# Nanobody variants against a DsrE family protein

The target is a DsrE family protein from a Clostridiaceae bacterium.

Target sequence: MKENYRKVIFHIDEIEKWTVLLANLGNLLVDQTTTGWSVDVLVNGAAAKVFKNNLKDDLYIEKMAVLSDQGVKFTVCNNSLRGLTIAPADLPAFLTVVPTGVVYLVQQQADGYAYIKP

Starting nanobody, numbered sequentially along the chain: QVQLVESGGGLVQAGGSLRLSCAASGSILEIYLAGWYRQAPGKERELVAAILRSGRLYYADSVKGRFTISRDNAKNTVYLQMNSLKPEDTAVYYCNFDAVIKVGTRTGVQDYWGKGTPVTVSS

A model of the two together, with the target as the first chain:
């Protein structure tokens, strides 16, 4: 029997969705049925604004850093960074930059990732 | 089980001071983010002050210079010193801790909220 949904990718492209996304990730990690799951996040569009110099958004960065320590993989679309004039060198170390976010989403889903957009 | 208990609220005249306390009880956890929120009637809950993992402090513009957040790690307690209080500071104040927790053989993250402590500032 083929394993389903042991891999999940969350997609965030709206800045106002960070609170609910981070809550969903926390809930997923404490659920007993998700032991061993691969958990991935793609950030693109306006949601990437969280990585600009904004003191309030540092709270979200702190939550992401702790979730990354727990095994969540955060990725960000390079096209979005360029559109927002964010240098990759200014990003938190836990982020992985991918060239094109939508291509990454297609690749991960083809590799068996469930897709969730909060 | 982790529980947060707020104290120190109440009725105060404008220009006065209050000190809110929030103590975590239960198992010892890593608390990586602690903060105070407030919600006035008919308004959305807003972040007032926070202590980040690095020790950096955040304050909402409306409270800068009047409010001070601090933490006593030995007591797992966070404080909000509120000076020069104004009627517009009237709200229910909630403390929030974000923590790393142990779930079986793995770790997870969870946030915890206090029940809220009312603060009324009369003119």
């Amino acid at each position: 029997m083929k394993e389903n949904y042991r891999k999940v990718i969350f997609h965030i492209d709206e800045i106002e969705k960070w609170t609910v996304l981070l809550a969903n990730l926390g809930n997923l990690l404490v659920d007993q049925t998700t032991t061993g799951w691969s958990v991935d996040v793609l950030v693109n569009g306006a949601a990437a604004k969280v990585f600009k110099n904004n003191l309030k958004d540092d709270l979200y960065i702190e939550k992401m850093a702790v979730l990354s320590d727990q095994g969540v993989k955060f990725t960000v679309c390079n096209n979005s960074l360029r559109g927002l004039t964010i240098a990759p060198a200014d990003l938190p170390a836990f982020l992985t930059v991918v060239p094109t976010g939508v291509v990454y989403l297609v690749q991960q889903q083809a590799d068996g990732y469930a897709y969730i957009k909060p | 089980q982790v529980q947060l208990v707020e104290s120190g609220g109440g009725l105060v005249q404008a220009g006065g001071s209050l000190r809110l306390s929030c103590a975590a009880s239960g198992s010892i956890l890593e608390i990586y983010l602690a903060g105070w929120y407030r919600q006035a009637p008919g308004k959305e809950r807003e972040l007032v002050a926070a202590i980040l993992r690095s020790g950096r402090l955040y304050y909402a513009d409306s409270v800068k210079g009047r409010f001070t957040i601090s933490r006593d790690n030995a007591k797992n307690t966070v404080y909000l010193q509120m000076n020069s209080l104004k009627p517009e500071d009237t709200a229910v104040y909630y403390c929030n801790f974000d923590a790393v927790i142990k779930v079986g053989t793995r770790t997870g993250v969870q946030d915890y909220w206090g029940k809220g402590t009312p603060v009324t500032v009369s003119s």

All structures and changes in binding described here are computed, not measured.

## 1. Tyr58Arg and Gln110Lys

With Tyr58Arg and Gln110Lys, the binder is predicted to bind far more avidly, and this variant becomes the incumbent. In CDR2, Tyr58 lies against the target's Leu55 and Lys56. Arginine keeps the Leu55 contact and adds a salt bridge to target Asp58. In CDR3, Gln110 only grazes the target and lysine makes no steady contact, so the new charge pair is the likelier explanation, though neither mutation is tested alone.

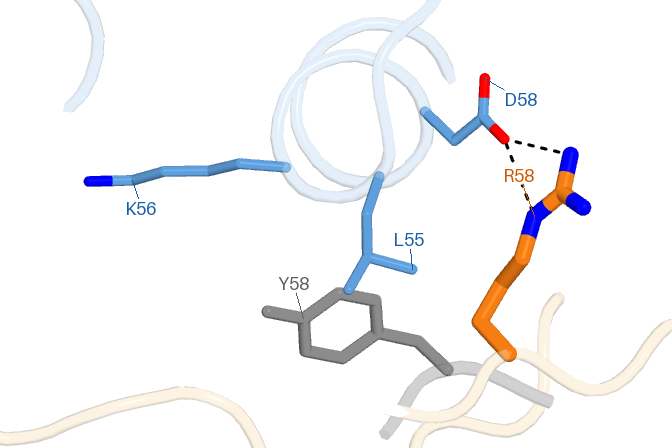
Tyr58Arg beside target Leu55, Lys56 and Asp58, with the old side chain gray, the new one orange and target residues blue. The close-ups each come from a single predicted structure, whose polar contacts are dashed; the text counts only contacts that most of the models share.

## 2. Ala50Glu, Arg53Tyr and Arg58Pro

The predicted interface for Ala50Glu, Arg53Tyr and Arg58Pro is far worse than the incumbent's. No reliable pose emerges, so only the old contacts can guide us. These CDR2 mutations remove the arginines that pair with target Asp69 and Asp58, and put a carboxylate where alanine meets the target's hydrophobic Leu59. Any of them could be responsible.

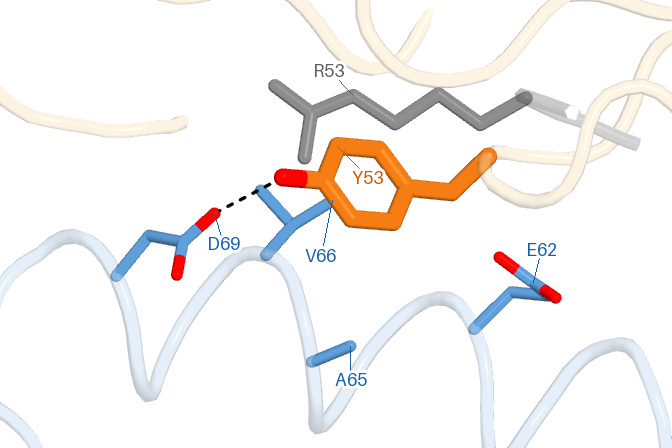
Arg53Tyr with target Glu62, Ala65, Val66 and Asp69.

## 3. Ala34Pro, Leu52Arg and Asp98Met

In the Ala34Pro, Leu52Arg and Asp98Met variant, predicted recognition of the target is far better, and all three mutations are carried forward. In CDR3, Met98 trades aspartate's salt bridge to target Lys63 for packing against Lys63, Val66 and Leu67, a helical patch that plausibly suits a flexible, nonpolar side chain. The binder's Asn96 now hydrogen-bonds to that lysine. In CDR2, Arg52 keeps leucine's contact with target Glu62 and adds salt bridges to it and Asp58. CDR1 position 34 makes no steady contact either way.

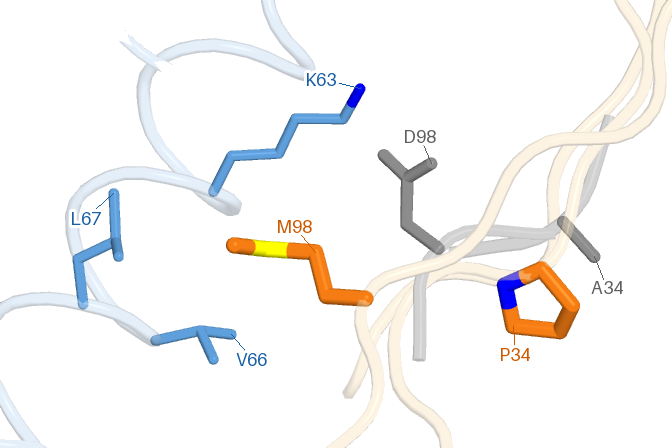
Asp98Met and Ala34Pro with target Lys63, Val66 and Leu67.

## 4. Glu30Arg and Val100Leu

With Glu30Arg and Val100Leu, the binder is expected to bind much as before, so the incumbent stays. Neither charge at CDR1 position 30 engages the target steadily. In CDR3, the longer Leu100 rests against target Gln70, which valine only brushes, but the binder's Arg53 loses its salt bridge to target Asp69. These changes may cancel or simply matter little.

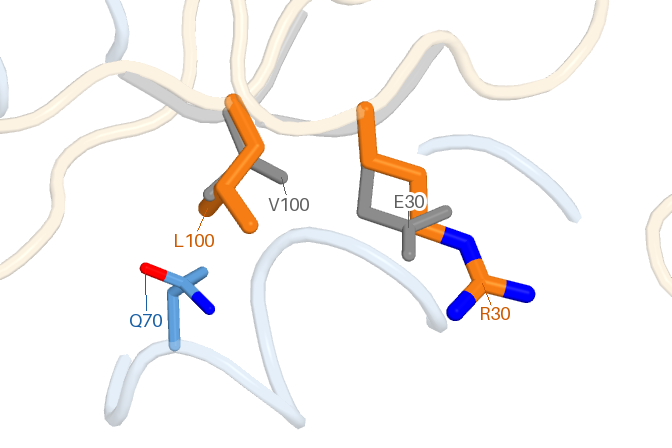
Val100Leu and Glu30Arg with target Gln70.

## 5. Tyr32Phe, Leu33Phe and Gly108Ser

The modelled interface for Tyr32Phe, Leu33Phe and Gly108Ser is far poorer than the incumbent's. In CDR1, Phe32 adds target Glu62 to tyrosine's Val66 contact, while Phe33 leaves target Lys63 for Asp58 and Leu59. In CDR3, Ser108 is as peripheral as glycine. The pose shifts, separating binder Asn96 from target Lys63 and binder Met98 from target Val66. That disruption probably outweighs the new aromatic contacts.

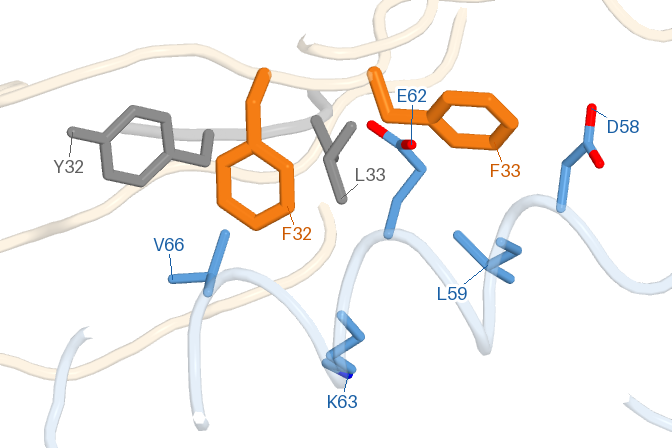
Leu33Phe and Tyr32Phe with target Asp58, Leu59, Glu62, Lys63 and Val66.

## 6. Leu33Phe and Arg106Tyr

In the Leu33Phe and Arg106Tyr variant, predicted recognition is poorer. This time Phe33 keeps leucine's contacts with target Glu62 and Lys63 and adds Val66. The clearer loss is in CDR3, where Arg106 hydrogen-bonds to the target's Leu29 and Asp31 backbone and to Thr34 and Thr35. Tyrosine merely leans on Thr35, presumably because it cannot replace the spread of donors on a guanidinium group.

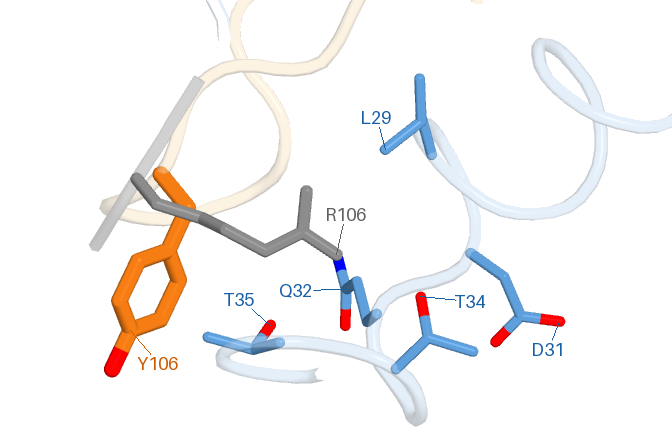
Arg106Tyr with target Leu29, Asp31, Gln32, Thr34 and Thr35.

## 7. Ile101Gln, Gly108Ser and Val109Ile

With Ile101Gln, Gly108Ser and Val109Ile, all in CDR3, predicted binding is essentially unchanged, and the incumbent stands. Gln101 touches target Val30 as isoleucine does. Ser108 now meets Val30 too and hydrogen-bonds to the target's Leu29 backbone, while Ile109 adds target Val66 to valine's Gln70 contact. The binder's Thr107 loses its hydrogen bond to Gln70, perhaps offsetting these gains.

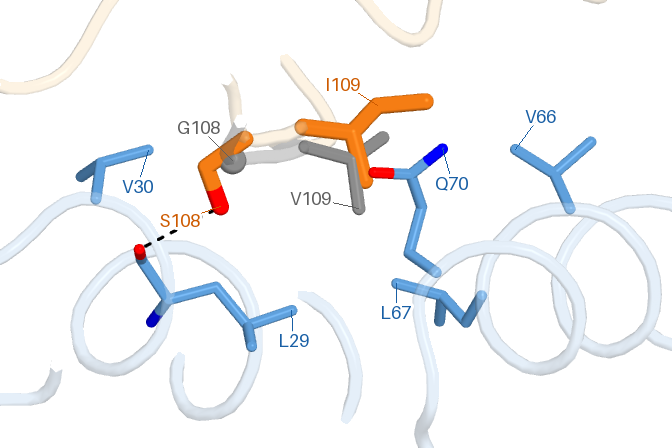
Val109Ile and Gly108Ser with target Leu29, Val30, Val66, Leu67 and Gln70.

## 8. Met98Asp, Val109Asn and Lys110Asn

The computed interface for Met98Asp, Val109Asn and Lys110Asn is far worse than the incumbent's. Asp98 recovers the salt bridge to target Lys63 but gives up methionine's packing on that helix, and the bond from binder Asn96 goes too. Asn109 brings a polar amide against target Val66. Asn110 preserves the contacts that lysine makes in the incumbent, with target Gly26, Asn27 and Val30. Poorer nonpolar cover around Val66 and Leu67 seems the likeliest cause.

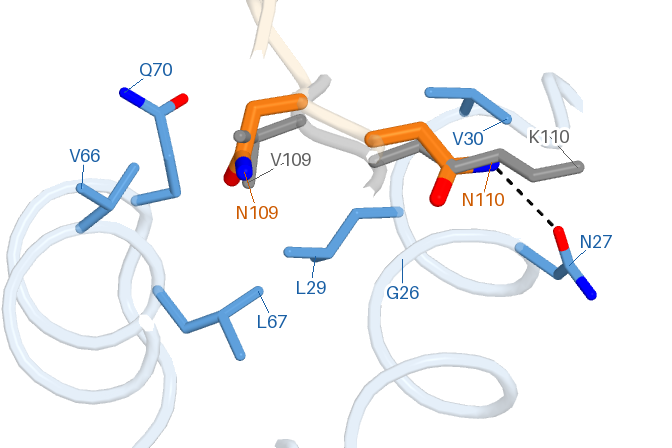
Val109Asn and Lys110Asn with target Gly26, Asn27, Leu29, Val30, Val66, Leu67 and Gln70.

## 9. Tyr32Ile and Val103Gly

In the Tyr32Ile and Val103Gly variant, recognition is predicted to suffer. Ile32 still meets target Val66. In CDR3, glycine exchanges valine's packing against target Val30 and Gln32 for a backbone hydrogen bond to Gln32. The binder's Arg106 and Thr107 also lose hydrogen bonds to target Thr35 and Gln70, respectively, suggesting a less well seated loop.

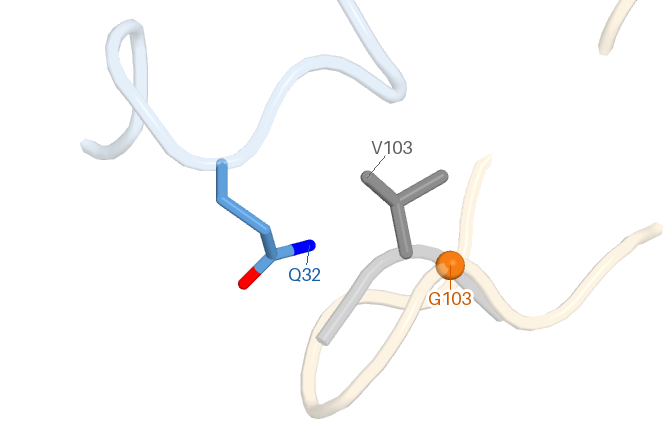
Val103Gly beside target Gln32, with the old binder superimposed on the new pose.

## 10. Tyr32Phe, Val109Ser and Lys110His

With Tyr32Phe, Val109Ser and Lys110His, the binder is expected to bind less avidly. Phe32 stays on target Val66 and Ser109 on target Gln70. His110 keeps lysine's partners, adding target Ala23 and a hydrogen bond to the Asn27 backbone. The contacts do not explain the decline, although the variant does shed a positive charge and some nonpolar surface at 109.

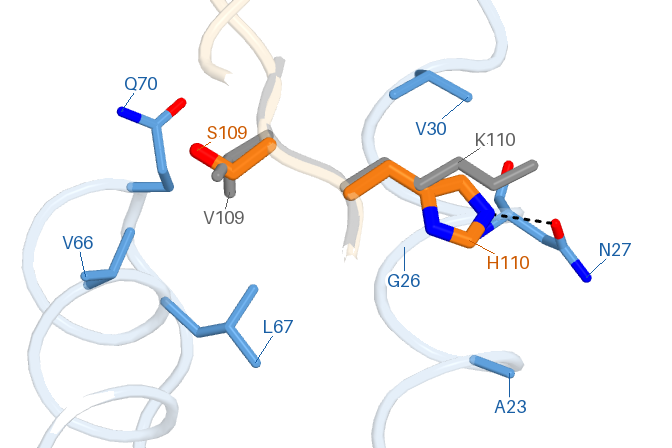
Lys110His and Val109Ser with target Ala23, Gly26, Asn27, Val30, Val66, Leu67 and Gln70.

## 11. Met98Phe and Val109Trp

The predicted interface for Met98Phe and Val109Trp falls short of the incumbent's. Phe98 loses target Leu67 and reaches Leu59 and Glu62, while Trp109 leaves target Gln70 for Leu22, Lys63 and Leu67. The pose shifts, and binder Leu33 and Asn96 both lose hold of target Lys63. Together, the rings may be too bulky for the original fit.

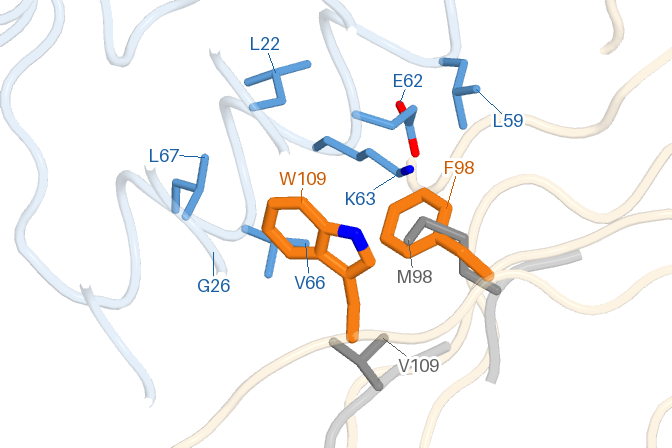
Val109Trp and Met98Phe near target Leu22, Lys63, Val66 and Leu67, with the old binder superimposed on the new pose.

## 12. Leu33Val, Arg52Lys and Arg106Pro

In the Leu33Val, Arg52Lys and Arg106Pro variant, modelled recognition is poorer. The shorter Val33 no longer reaches target Lys63, and Lys52 keeps the salt bridge to target Asp58 but not to Glu62. Pro106 touches target Thr35 yet has no donor to replace arginine's hydrogen bonds. The parallel with Arg106Tyr suggests that this network matters.

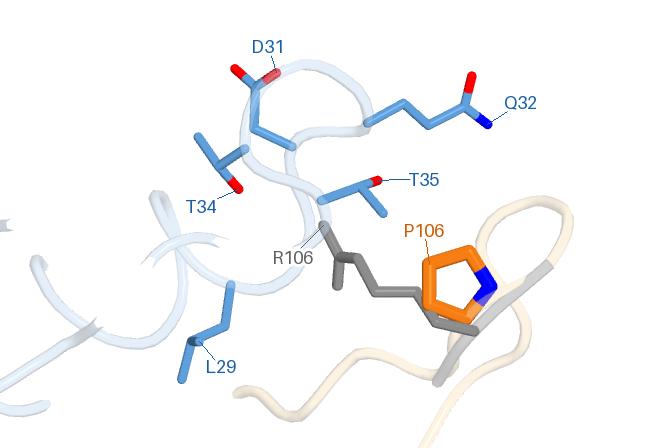
Arg106Pro with target Leu29, Asp31, Gln32, Thr34 and Thr35.

## 13. Leu33His, Gly108Val and Tyr112Leu

With Leu33His, Gly108Val and Tyr112Leu, the binder is predicted to bind far less avidly. His33 keeps leucine's partners and hydrogen-bonds to target Glu62. Val108 presses against target Leu29 and Val30, which glycine only skims, while Leu112, late in CDR3, loses tyrosine's faint touch on Val30. Binder Arg53, Arg106 and Thr107 lose hydrogen bonds to target Glu62, Thr34 and Gln70, respectively. A branched residue at 108 may distort the loop, but the cause is not isolated.

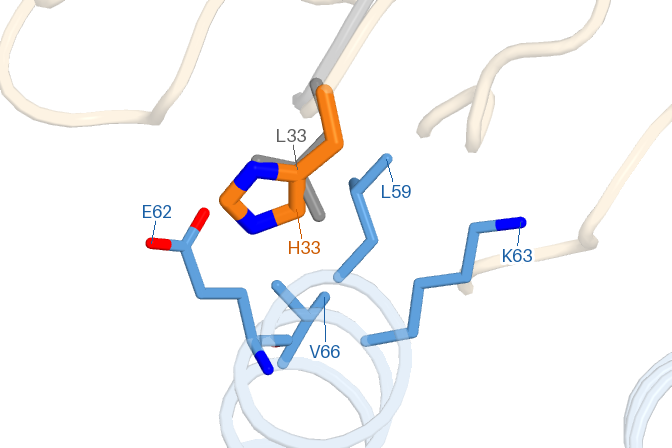
Leu33His with target Leu59, Glu62, Lys63 and Val66.

## 14. Arg52Leu, Met98Asn and Lys110Gln

The computed interface for Arg52Leu, Met98Asn and Lys110Gln is worse than the incumbent's. Leu52 touches target Glu62 without arginine's salt bridges, and Gln110 keeps the hydrogen bond to target Asn27 but loses Val30. Asn98 scarcely reaches the target's Lys63 and Val66. As with aspartate, a short polar residue here appears to leave methionine's patch poorly covered.

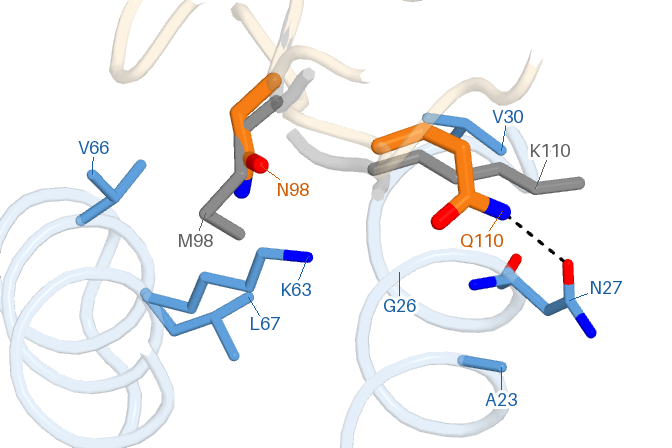
Lys110Gln and Met98Asn with target Ala23, Gly26, Asn27, Val30, Lys63, Val66 and Leu67.

## 15. Arg52Ser and Val103Trp

In the Arg52Ser and Val103Trp variant, predicted recognition declines. Ser52 loses arginine's salt bridges and only brushes target Glu62, which pairs with the binder's Arg58 instead. Trp103 adds target Asp31 to valine's contacts with Val30 and Gln32, but binder Thr107 loses its hydrogen bond to target Gln70. Either mutation could account for the result.

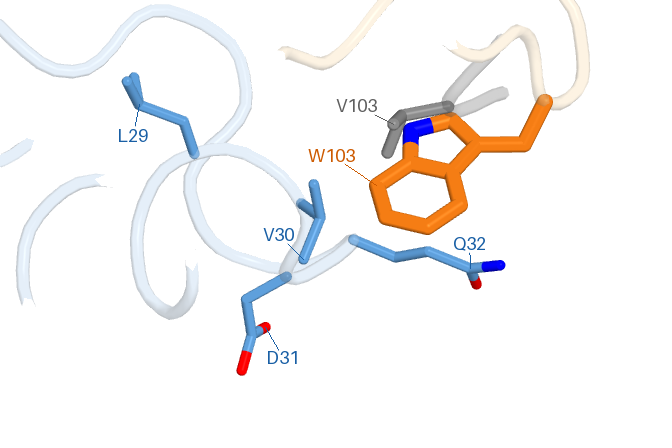
Val103Trp with target Leu29, Val30, Asp31 and Gln32.

## 16. Arg52Glu, Val100Leu and Thr105Gly

With Arg52Glu, Val100Leu and Thr105Gly, the binder is predicted to bind more avidly, and this variant replaces the incumbent. Glu52 gives up arginine's salt bridges and sits near the like charge of target Glu62, which should be unfavorable. Leu100, like valine, only grazes target Gln70, and CDR3 position 105 makes no steady contact before or after.

These contacts do not explain the gain, but neighboring rearrangements may contribute. Binder Arg58 swaps its salt bridge with target Asp58 for a hydrogen bond to that residue's backbone, and framework Leu47 gains target Asp57 and Asp58. Evidently the salt bridges from Arg52 are dispensable.

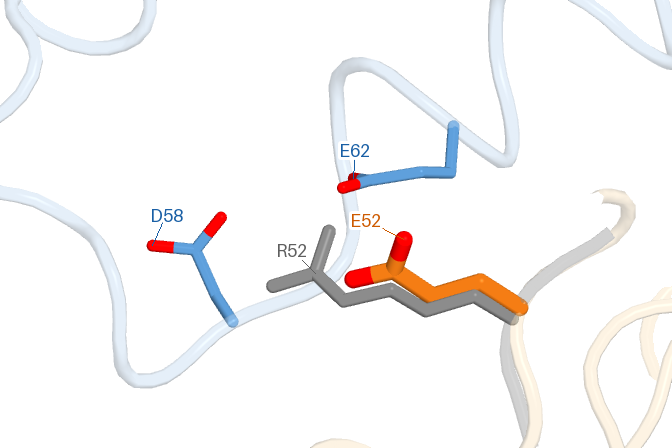
Arg52Glu with target Asp58 and Glu62.

## The final design

Variant 16 is the best overall, with a confidently modelled interface and predicted binding far better than at the start. It carries Ala34Pro, Leu52Glu, Tyr58Arg, Asp98Met, Val100Leu, Thr105Gly and Gln110Lys.

Final sequence: QVQLVESGGGLVQAGGSLRLSCAASGSILEIYLPGWYRQAPGKERELVAAIERSGRLRYADSVKGRFTISRDNAKNTVYLQMNSLKPEDTAVYYCNFMALIKVGGRTGVKDYWGKGTPVTVSS

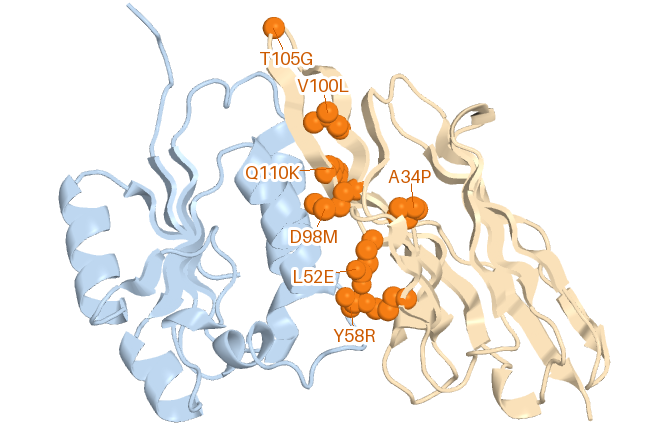
The final complex, with the target pale blue, the binder pale orange and side chains that differ from the start as orange spheres.

## What this target wants from a binder

No mutation is tested alone, so these preferences are inferences. The predictions favor moderately sized nonpolar side chains against the target helix bearing Lys63, Val66 and Leu67: methionine at binder position 98, leucine at 33, and valine or isoleucine at 109. Binder Tyr32 also covers Val66, while Asn96 and Asp111 supply polar partners for target Lys63.

Around the target's Val30 and the following loop, they favor keeping binder Arg106 for its hydrogen bonds, Val103 for packing and Lys110 beside target Asn27.

On the CDR2 side, they favor arginine at 53, paired with target Asp69, and at 58, which finally pairs with target Glu62. Binder Leu47 and Ala50 cover target Leu59, and framework Asp61 meets target Lys56. Position 52 need not be positive, though nothing shows that glutamate itself helps.

The predictions argue against short polar residues at 98, rings at 33, paired aromatics at 98 and 109, and replacing Arg106. Extra contacts tend not to pay when the pose shifts or existing hydrogen bonds are lost.